# Substitutions in a nanobody against an Oceanospirillales response regulator

Target, a response regulator from Oceanospirillales (possibly a single domain): MATILLVDDDEQFRYTAKQMLQIDNYRVIEASQGKEAIKALESHHDIELVITDICMPEMDGTELIRSLKERYPSLPVLAISGGQRTLNSRFTLGSARMAGAEQTLTKPISLAKFREAVRESLARSALR

Starting binder, a 112-residue nanobody: EVQLVESGGGLVQAGGSLRLSCVASGITLEEQVLAWYRQPPGNERDWVATIILEHTNYADSVKGRFTVSRDNAKNTLYLQMNSLEPEDTATYYCWDFFQNIWGQGTLVTVSS

This is the structural model for those sequences.
């Protein structure tokens, strides 16, 4: 059973994402901001994937991705443009890739695409 | 363009029932993650129910009284509301998680 850290400042989005991951029998640890995410990683050494929203008010998700790759270079990060309207969403997802995100999800997104991205990211973690 | 349109709201007496509909266009609801939220007058939007494939989950305040369902042939999400209470008075919204789009809402008023 894989353990996933889910980072999103939008409580409604985070709750729904957790429900989806639990249907696939993942253990989910939640964080509402980058500081909480770092604390969770320090406390839970079994985290195998970080899923993060890149549009967070306290710590831009791009900065979080850079910090994670500096401290945990082999931990995969799946970046999504959270449920917020983004005028420059392609540039925001591009920034996530430049910061080190292994995968990004581009709308339109379906449950099948999301589940596949999670599986692929976890497979990359297992090969490391 | 992706749109969600709620309907079926109205005035109902306590103890009554209503069925809300949310019709989608521009996407197929079959493999989407869908939810109902409600916003009581002067309050924040509260989660009501979520449907993911065949799995459903409900807020404690509506469990046993409300049922969420989906009709893929009609591309429509439903919320069946039974045993309505005045505290259920709110504007009800459907939400597509992945697209992060909301409908415009349908008002439900439950009178004493």
């Amino acid at each position: 059973m894989a353990t996933i850290l889910l980072v999103d400042d939008d409580e409604q989005f985070r709750y729904t994402a957790k429900q989806m991951l639990q249907i696939d029998n993942y253990r989910v640890i939640e964080a509402s901001q980058g500081k909480e995410a770092i604390k969770a990683l320090e406390s839970h050494h079994d985290i195998e994937l970080v899923i993060t929203d890149i549009c967070m008010p306290e710590m831009d998700g791009t900065e979080l991705i850079r910090s994670l790759k500096e401290r945990y270079p082999s931990l995969p990060v799946l970046a999504i443009s959270g449920g917020q309207r983004t005028l420059n969403s392609r540039f925001t997802l591009g920034s996530a890739r430049m910061a080190g995100a292994e995968q990004t999800l581009t709308k339109p997104i379906s449950l099948a695409k999301f589940r596949e991205a999670v599986r692929e990211s976890l497979a990359r973690s297992a090969l490391r | 363009e992706v749109q969600l349109v709620e309907s079926g709201g109205g005035l109902v007496q306590a103890g009554g029932s209503l069925r809300l509909s949310c019709v989608a266009s521009g996407i197929t609801l079959e493999e989407q993650v869908l939810a109902w939220y409600r916003q009581p007058p002067g309050n924040e939007r509260d989660w009501v129910a979520t449907i993911i494939l065949e799995h459903t989950n409900y807020a404690d305040s509506v469990k046993g009284r409300f049922t969420v369902s989906r009709d893929n042939a009609k591309n429509t999400l439903y919320l069946q509301m039974n045993s309505l209470e005045p505290e259920d008075t709110a504007t009800y919204y459907c939400w597509d998680f992945f697209q992060n789009i909301w409908g415009q809402g349908t008002l439900v008023t439950v009178s004493s």

The site combines a helical face of the target, running from Gln12 to Ile23, with a loop around Ile109 that leads into Leu111. The binder's CDR2 meets the helix through Ile52 and His55, while its CDR3 lays Trp95 and Phe97 against the helix and Phe98 and Gln99 against the loop. Numbering is sequential along each chain and follows no antibody scheme.

Every structure and binding effect here is computed, and none is measured. Each candidate is built from and compared with the template, the best design up to that point.

## I52L+F98L

Does I52L+F98L make a stronger binder, a weaker one, or no change?

Prediction: A much weaker binder. In the template, Ile52 rests on the target's Gln19, Met20 and Ile23, and Phe98 spans its Met20, Ile109, Ser110, Leu111 and Phe114. The candidate finds no reliable binding position. Leucine is hydrophobic too, so shape may be the problem, but either substitution could be responsible.

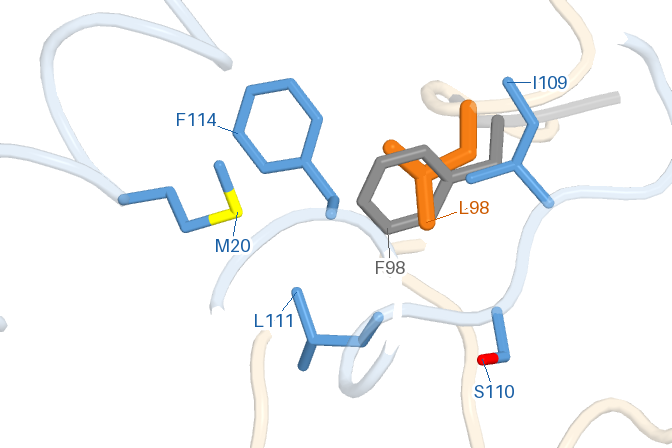
F98L beside target Met20, Ile109, Ser110, Leu111 and Phe114, with the old side chain gray, the new one orange and target residues blue. The close-ups each come from a single predicted structure, whose polar contacts are dashed; the text goes by what most predictions agree on, which may be fewer bonds.

## Q32M

Is Q32M an upgrade?

Prediction: No, more of a sidegrade. Gln32 in the binder's CDR1 only grazes target Ile109 and Ser110, and methionine makes no lasting contact. The binder's Gln99 gains a contact with target Pro108, to no clear benefit, and the template stays.

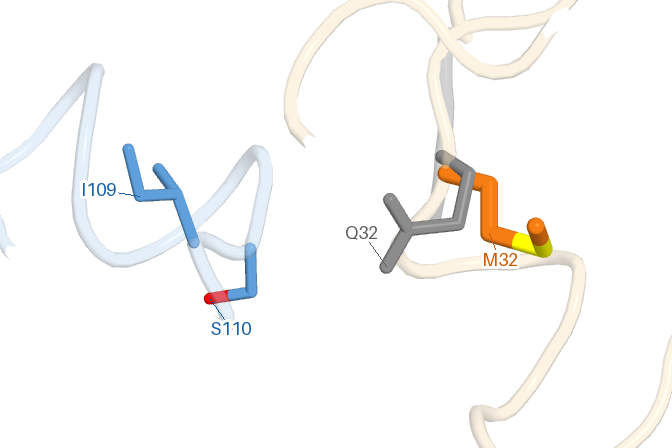
Q32M with target Ile109 and Ser110.

## F97Q+Q99Y

What happens to binding in the F97Q+Q99Y variant?

Prediction: It likely goes down. The binder's Phe97 covers target Phe13, Thr16, Ala17 and Met20, whereas glutamine keeps only Thr16, to which it hydrogen bonds. Tyr99 leans on target Pro108 but gives up Gln99's hydrogen bonds with Lys107 and Ile109. The binder's Tyr37, Trp95 and Phe98 also lose helix contacts. Uncovering a largely nonpolar patch plausibly hurts, though the substitutions are not tested separately.

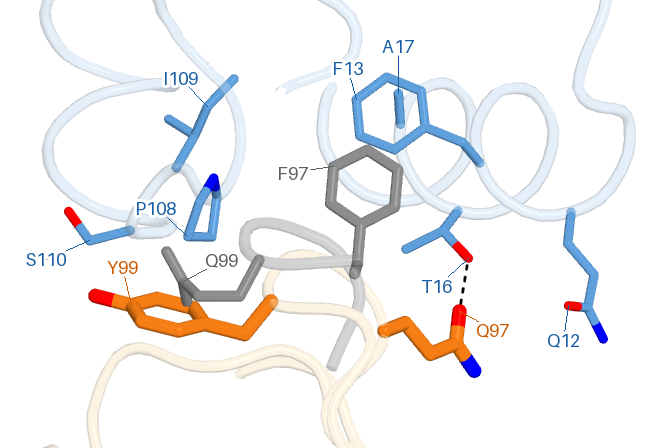
F97Q+Q99Y with target Phe13, Thr16, Ala17, Pro108 and Ile109.

## I52T+F97P

Is I52T+F97P something I'd regret ordering, binding-wise?

Prediction: Probably; binding gets much worse. Both binder positions normally lie against the target helix, sharing Met20, and the candidate has no dependable bound arrangement. Threonine is smaller and more polar than isoleucine, while proline removes an aromatic ring and constrains the backbone. Either might undo the fit.

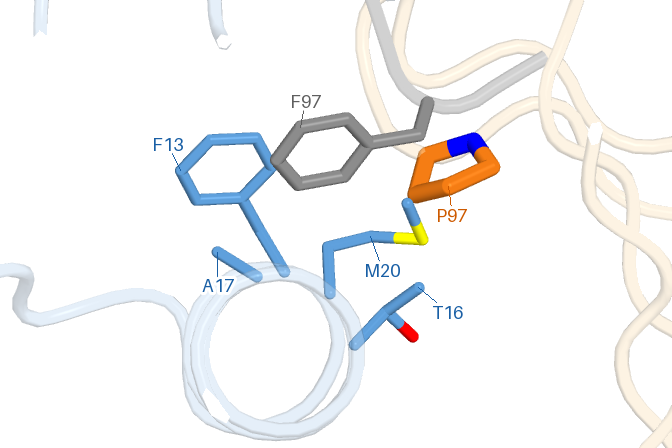
F97P with target Phe13, Thr16, Ala17 and Met20.

## L53I

Is the L53I variant a gain, a loss, or neutral for binding?

Prediction: Neutral. Leu53 in the binder's CDR2 touches target Leu111, and isoleucine does the same. This contact seems indifferent to where the side chain branches, and the template is unchanged.

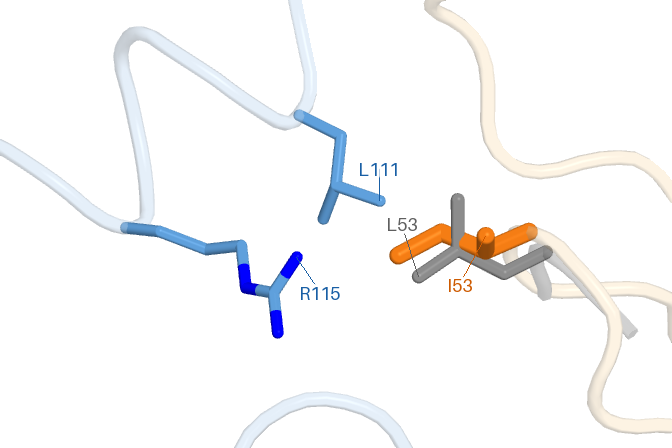
L53I with target Leu111 and Arg115.

## L53E

Which bin does L53E belong in: stronger binder, weaker binder, or no change?

Prediction: Stronger binder. Glutamate keeps leucine's contact with target Leu111 and adds a salt bridge to target Arg115. Pairing with this positive charge, which leucine cannot do, is the likely source of the gain. L53E joins the template.

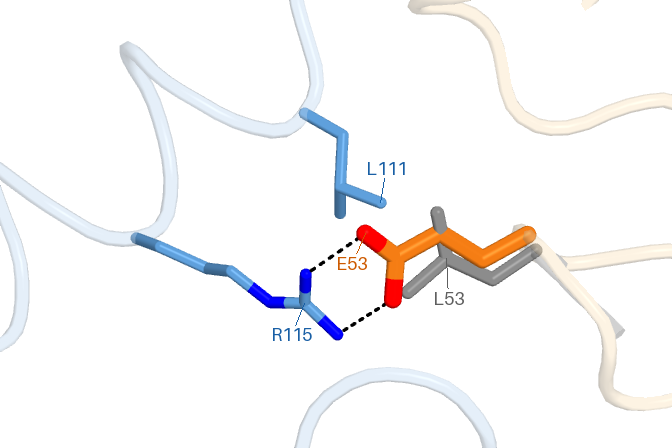
L53E with target Leu111 and Arg115.

## I101T

Is I101T an upgrade?

Prediction: No, just a sidegrade. Ile101 in the binder's CDR3 has no persistent contact with the target, and threonine merely brushes target Gln84. The position appears too peripheral for this change to matter, so isoleucine stays.

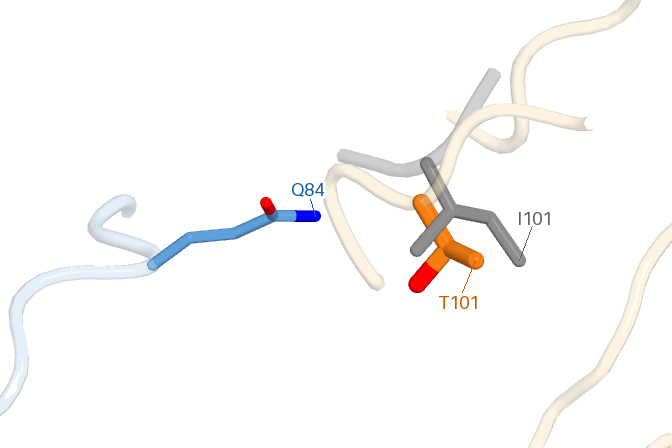
I101T with target Gln84.

## I52T+N100V

What happens to binding with I52T+N100V?

Prediction: It likely drops sharply. The binder's Ile52 sits against target Gln19, Met20 and Ile23, while Asn100 only skims target Gly82, Gln84 and Lys107. The candidate cannot be placed with confidence. Both candidates carrying Thr52 behave this way, which casts suspicion on it, but each has another substitution too.

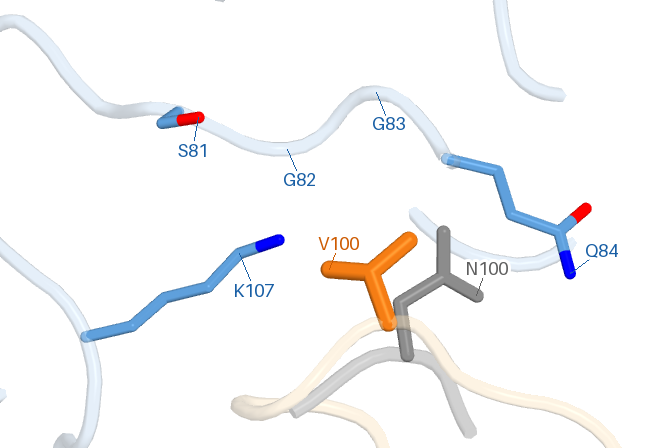
N100V with target Gly82, Gln84 and Lys107.

## E53D

Would I regret ordering E53D, as far as binding goes?

Prediction: Not really; binding is about unchanged. The shorter aspartate loses glutamate's contact with target Leu111 but keeps the salt bridge to Arg115. This suggests that charge matters more here than nonpolar contact. The template keeps Glu53.

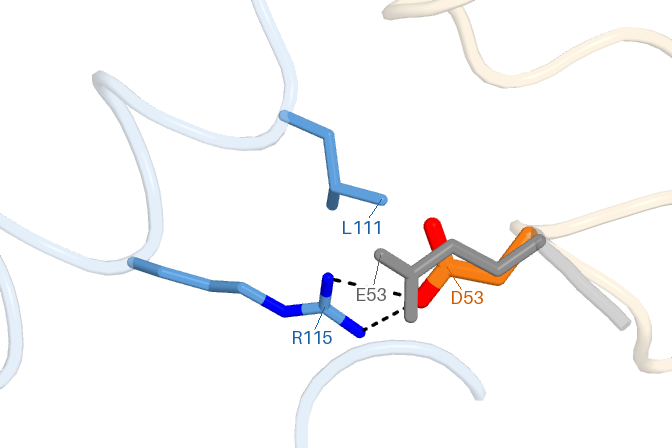
E53D with target Leu111 and Arg115.

## F97I

How should F97I be labelled for binding: gain, loss, or neutral?

Prediction: Loss. Isoleucine still meets target Phe13, Thr16 and Ala17, but misses Met20, which phenylalanine reaches. The binder also loses a hydrogen bond from Gln32 to the target's Ile109 backbone and a contact from Phe98 to Ser110. New contacts from its Val33 and Thr50 do not compensate. The patch seems to need a ring's breadth as well as hydrophobicity.

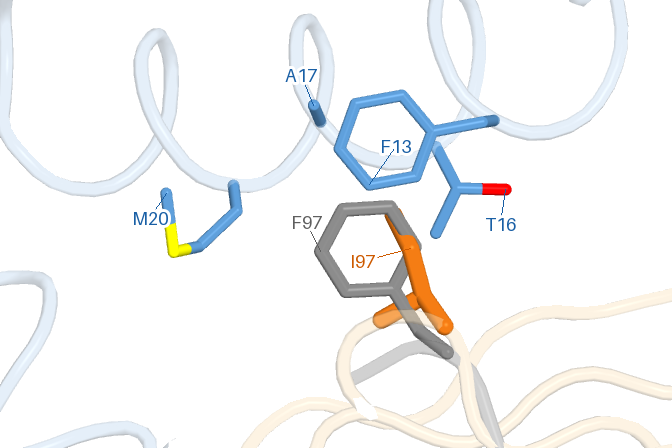
F97I with target Phe13, Thr16, Ala17 and Met20.

## F98I+Q99W

Does F98I+Q99W sort as a stronger binder, a weaker binder, or no change?

Prediction: Stronger binder. Ile98 gives up phenylalanine's contacts with target Met20, Leu111 and Phe114 and lies along Pro108, Ile109 and Ser110. Trp99 keeps glutamine's contact with Pro108 but drops its hydrogen bonds with Lys107 and Ile109.

Elsewhere, the binder's Thr50 hydrogen bonds to target Gln19 and its Ile52 reaches Leu111, while its Glu31 and Gln32 lose hydrogen bonds to the target backbone. Aromatic rings pair well with proline, so nonpolar cover of Pro108 may outweigh the lost bonds. The credit belongs to the pair, and both enter the template.

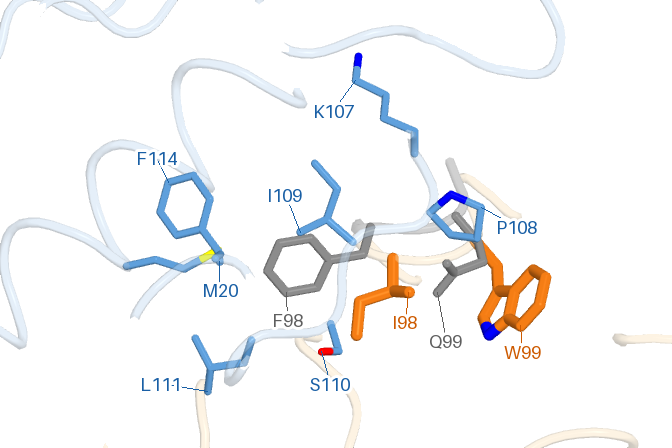
F98I+Q99W with target Met20, Pro108, Ile109, Ser110, Leu111 and Phe114.

## F97P

Is F97P an upgrade?

Prediction: No, a large downgrade. With proline in place of the binder's Phe97, no trustworthy complex emerges, so this substitution is damaging even alone. Proline probably cannot cover target Phe13, Thr16, Ala17 and Met20 as the aromatic ring does, and it may also distort CDR3.

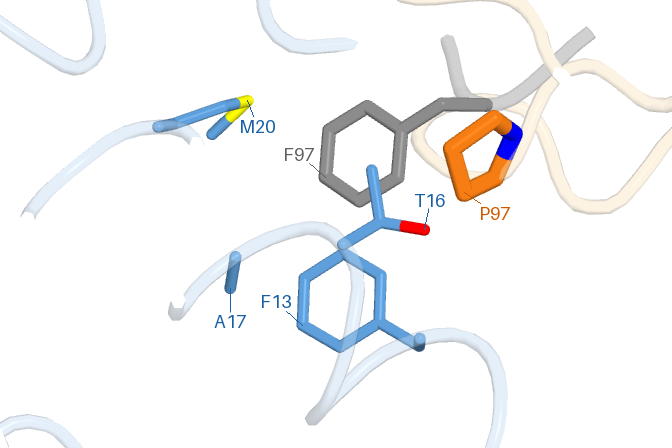
F97P with target Phe13, Thr16, Ala17 and Met20.

## W99N

What happens to binding in the W99N variant?

Prediction: It likely falls a long way. Asparagine touches target Pro108, as tryptophan does, and adds hydrogen bonds with Lys107 and the Ile109 backbone. However, the binder shifts. Its Glu31, Val33 and Arg45 gain contacts, but its Thr50, Ile52 and Ile98 lose packing against target Gln19, Leu111 and Pro108, respectively. The extra hydrogen bonds apparently cannot replace the large ring.

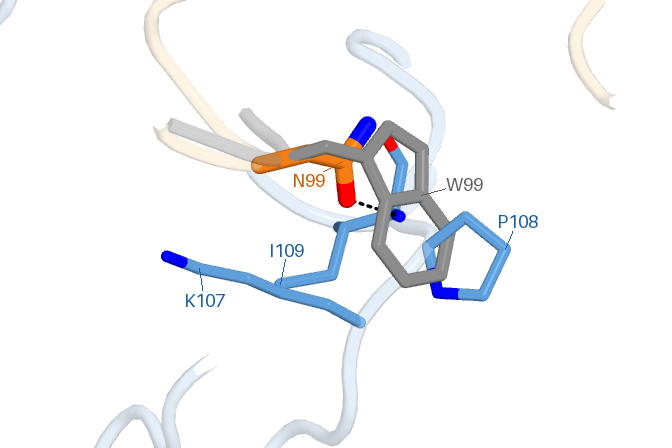
W99N with target Lys107, Pro108 and Ile109, the old binder overlaid on the new pose.

## N57I+F97Y

Is N57I+F97Y an order I'd regret, binding-wise?

Prediction: No, it improves binding. Asn57 in the binder's CDR2 hardly reaches target Gln19, whereas isoleucine settles against it. Tyr97 keeps phenylalanine's contacts with target Phe13, Thr16 and Met20, though not Ala17. Better packing at Gln19 with an aromatic ring retained is a plausible explanation, but neither substitution is isolated. Both go into the template.

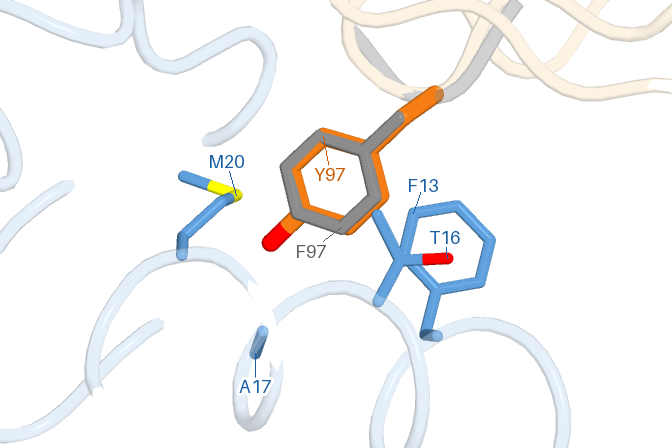
F97Y with target Phe13, Thr16, Ala17 and Met20.

## Q32M

On this template, is Q32M a gain, a loss, or neutral for binding?

Prediction: Loss. Neither glutamine nor methionine holds a contact with the target here, but the binder's neighboring Val33 loses touch with target Met20. The effect may be indirect, through the shape of CDR1. A substitution that is neutral in one template can be costly in another.

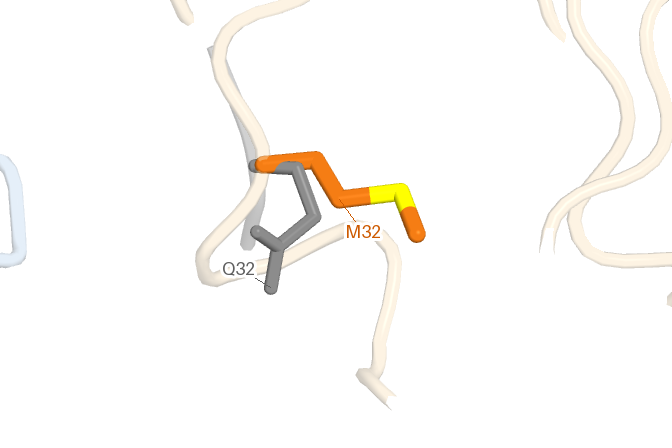
Q32M, with no target residue close enough to be drawn.

## W99N

On this template, does W99N give a stronger binder, a weaker binder, or no change?

Prediction: A much weaker binder. Asparagine again keeps the contact with target Pro108 and adds a hydrogen bond to the Ile109 backbone. The contacts alone do not explain so large a drop, though tryptophan's much broader surface may.

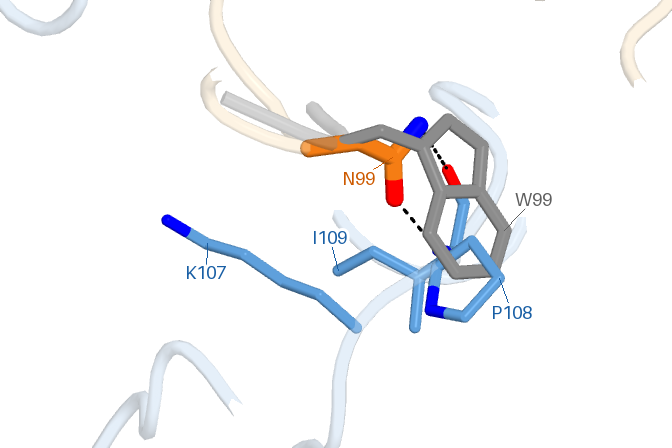
W99N with target Lys107, Pro108 and Ile109, the old binder superimposed on the new pose.

## I57L+W99N

Is I57L+W99N an upgrade?

Prediction: No, a steep downgrade. The binder's Leu57 meets target Gln19 as isoleucine does, while Asn99 scarcely touches Pro108, where tryptophan rests. W99N alone is already very costly, so it probably accounts for the result, leaving leucine's own effect unclear.

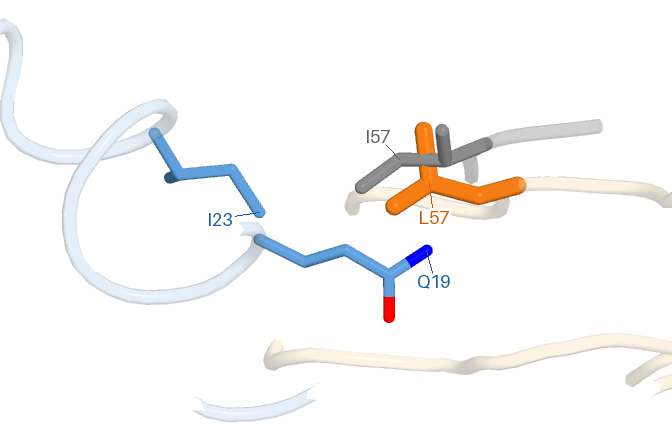
I57L with target Gln19 and Ile23.

## Y97P+W99N

What happens to binding with Y97P+W99N?

Prediction: It likely goes far down. The binder loses the ring covering target Phe13, Thr16 and Met20 along with the ring on Pro108, and no credible bound position is found. This fits the separate effects of proline at 97 and asparagine at 99. The template stays.

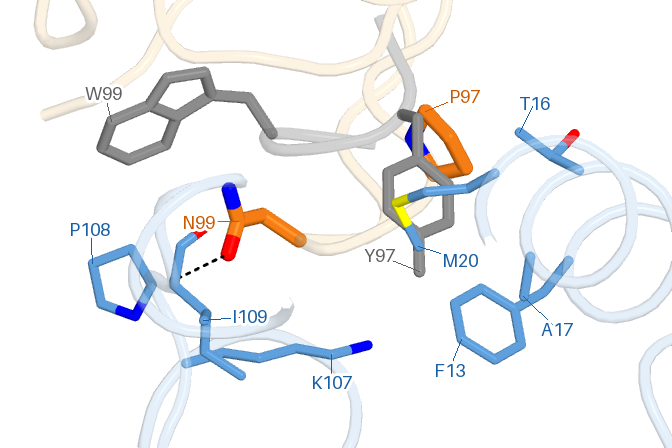
Y97P+W99N with target Phe13, Thr16, Met20, Lys107, Pro108 and Ile109.

## What this target wants from a binder

The best design carries L53E+N57I+F97Y+F98I+Q99W. It is predicted to bind far better than the starting nanobody, with a confidently modelled interface.

Its sequence: EVQLVESGGGLVQAGGSLRLSCVASGITLEEQVLAWYRQPPGNERDWVATIIEEHTIYADSVKGRFTVSRDNAKNTLYLQMNSLEPEDTATYYCWDYIWNIWGQGTLVTVSS

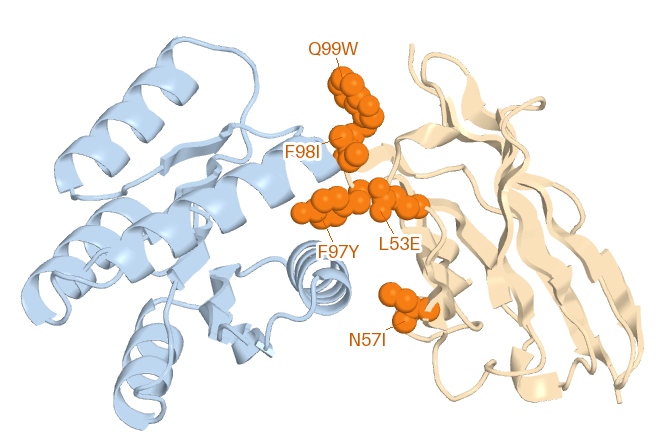
The whole final complex, with the target pale blue, the binder pale orange and the side chains that differ from the start as orange spheres.

The predictions favor aromatic side chains at two CDR3 positions: phenylalanine or tyrosine at 97, over the target's Phe13, Thr16 and Met20, and tryptophan at 99, against its Pro108. Between them, Ile98 suits the target loop, at least when paired with Trp99.

In CDR2, they favor glutamate or aspartate at 53, opposite target Arg115. They also support keeping Ile52 on the nonpolar surface around target Met20 and Ile23, and placing isoleucine at 57 beside Gln19, although these positions are only changed in combinations. The binder's Thr50 hydrogen bonds to that same Gln19, and its Val33, Tyr37, Trp47, His55, Trp95, Asn100 and Trp102 complete the cover of the helix.

The predictions argue against proline or isoleucine at binder position 97, asparagine at 99, and methionine at 32 in the improved design. Above all, they discourage trading a large, well-placed ring for a small polar side chain, even one that adds hydrogen bonds.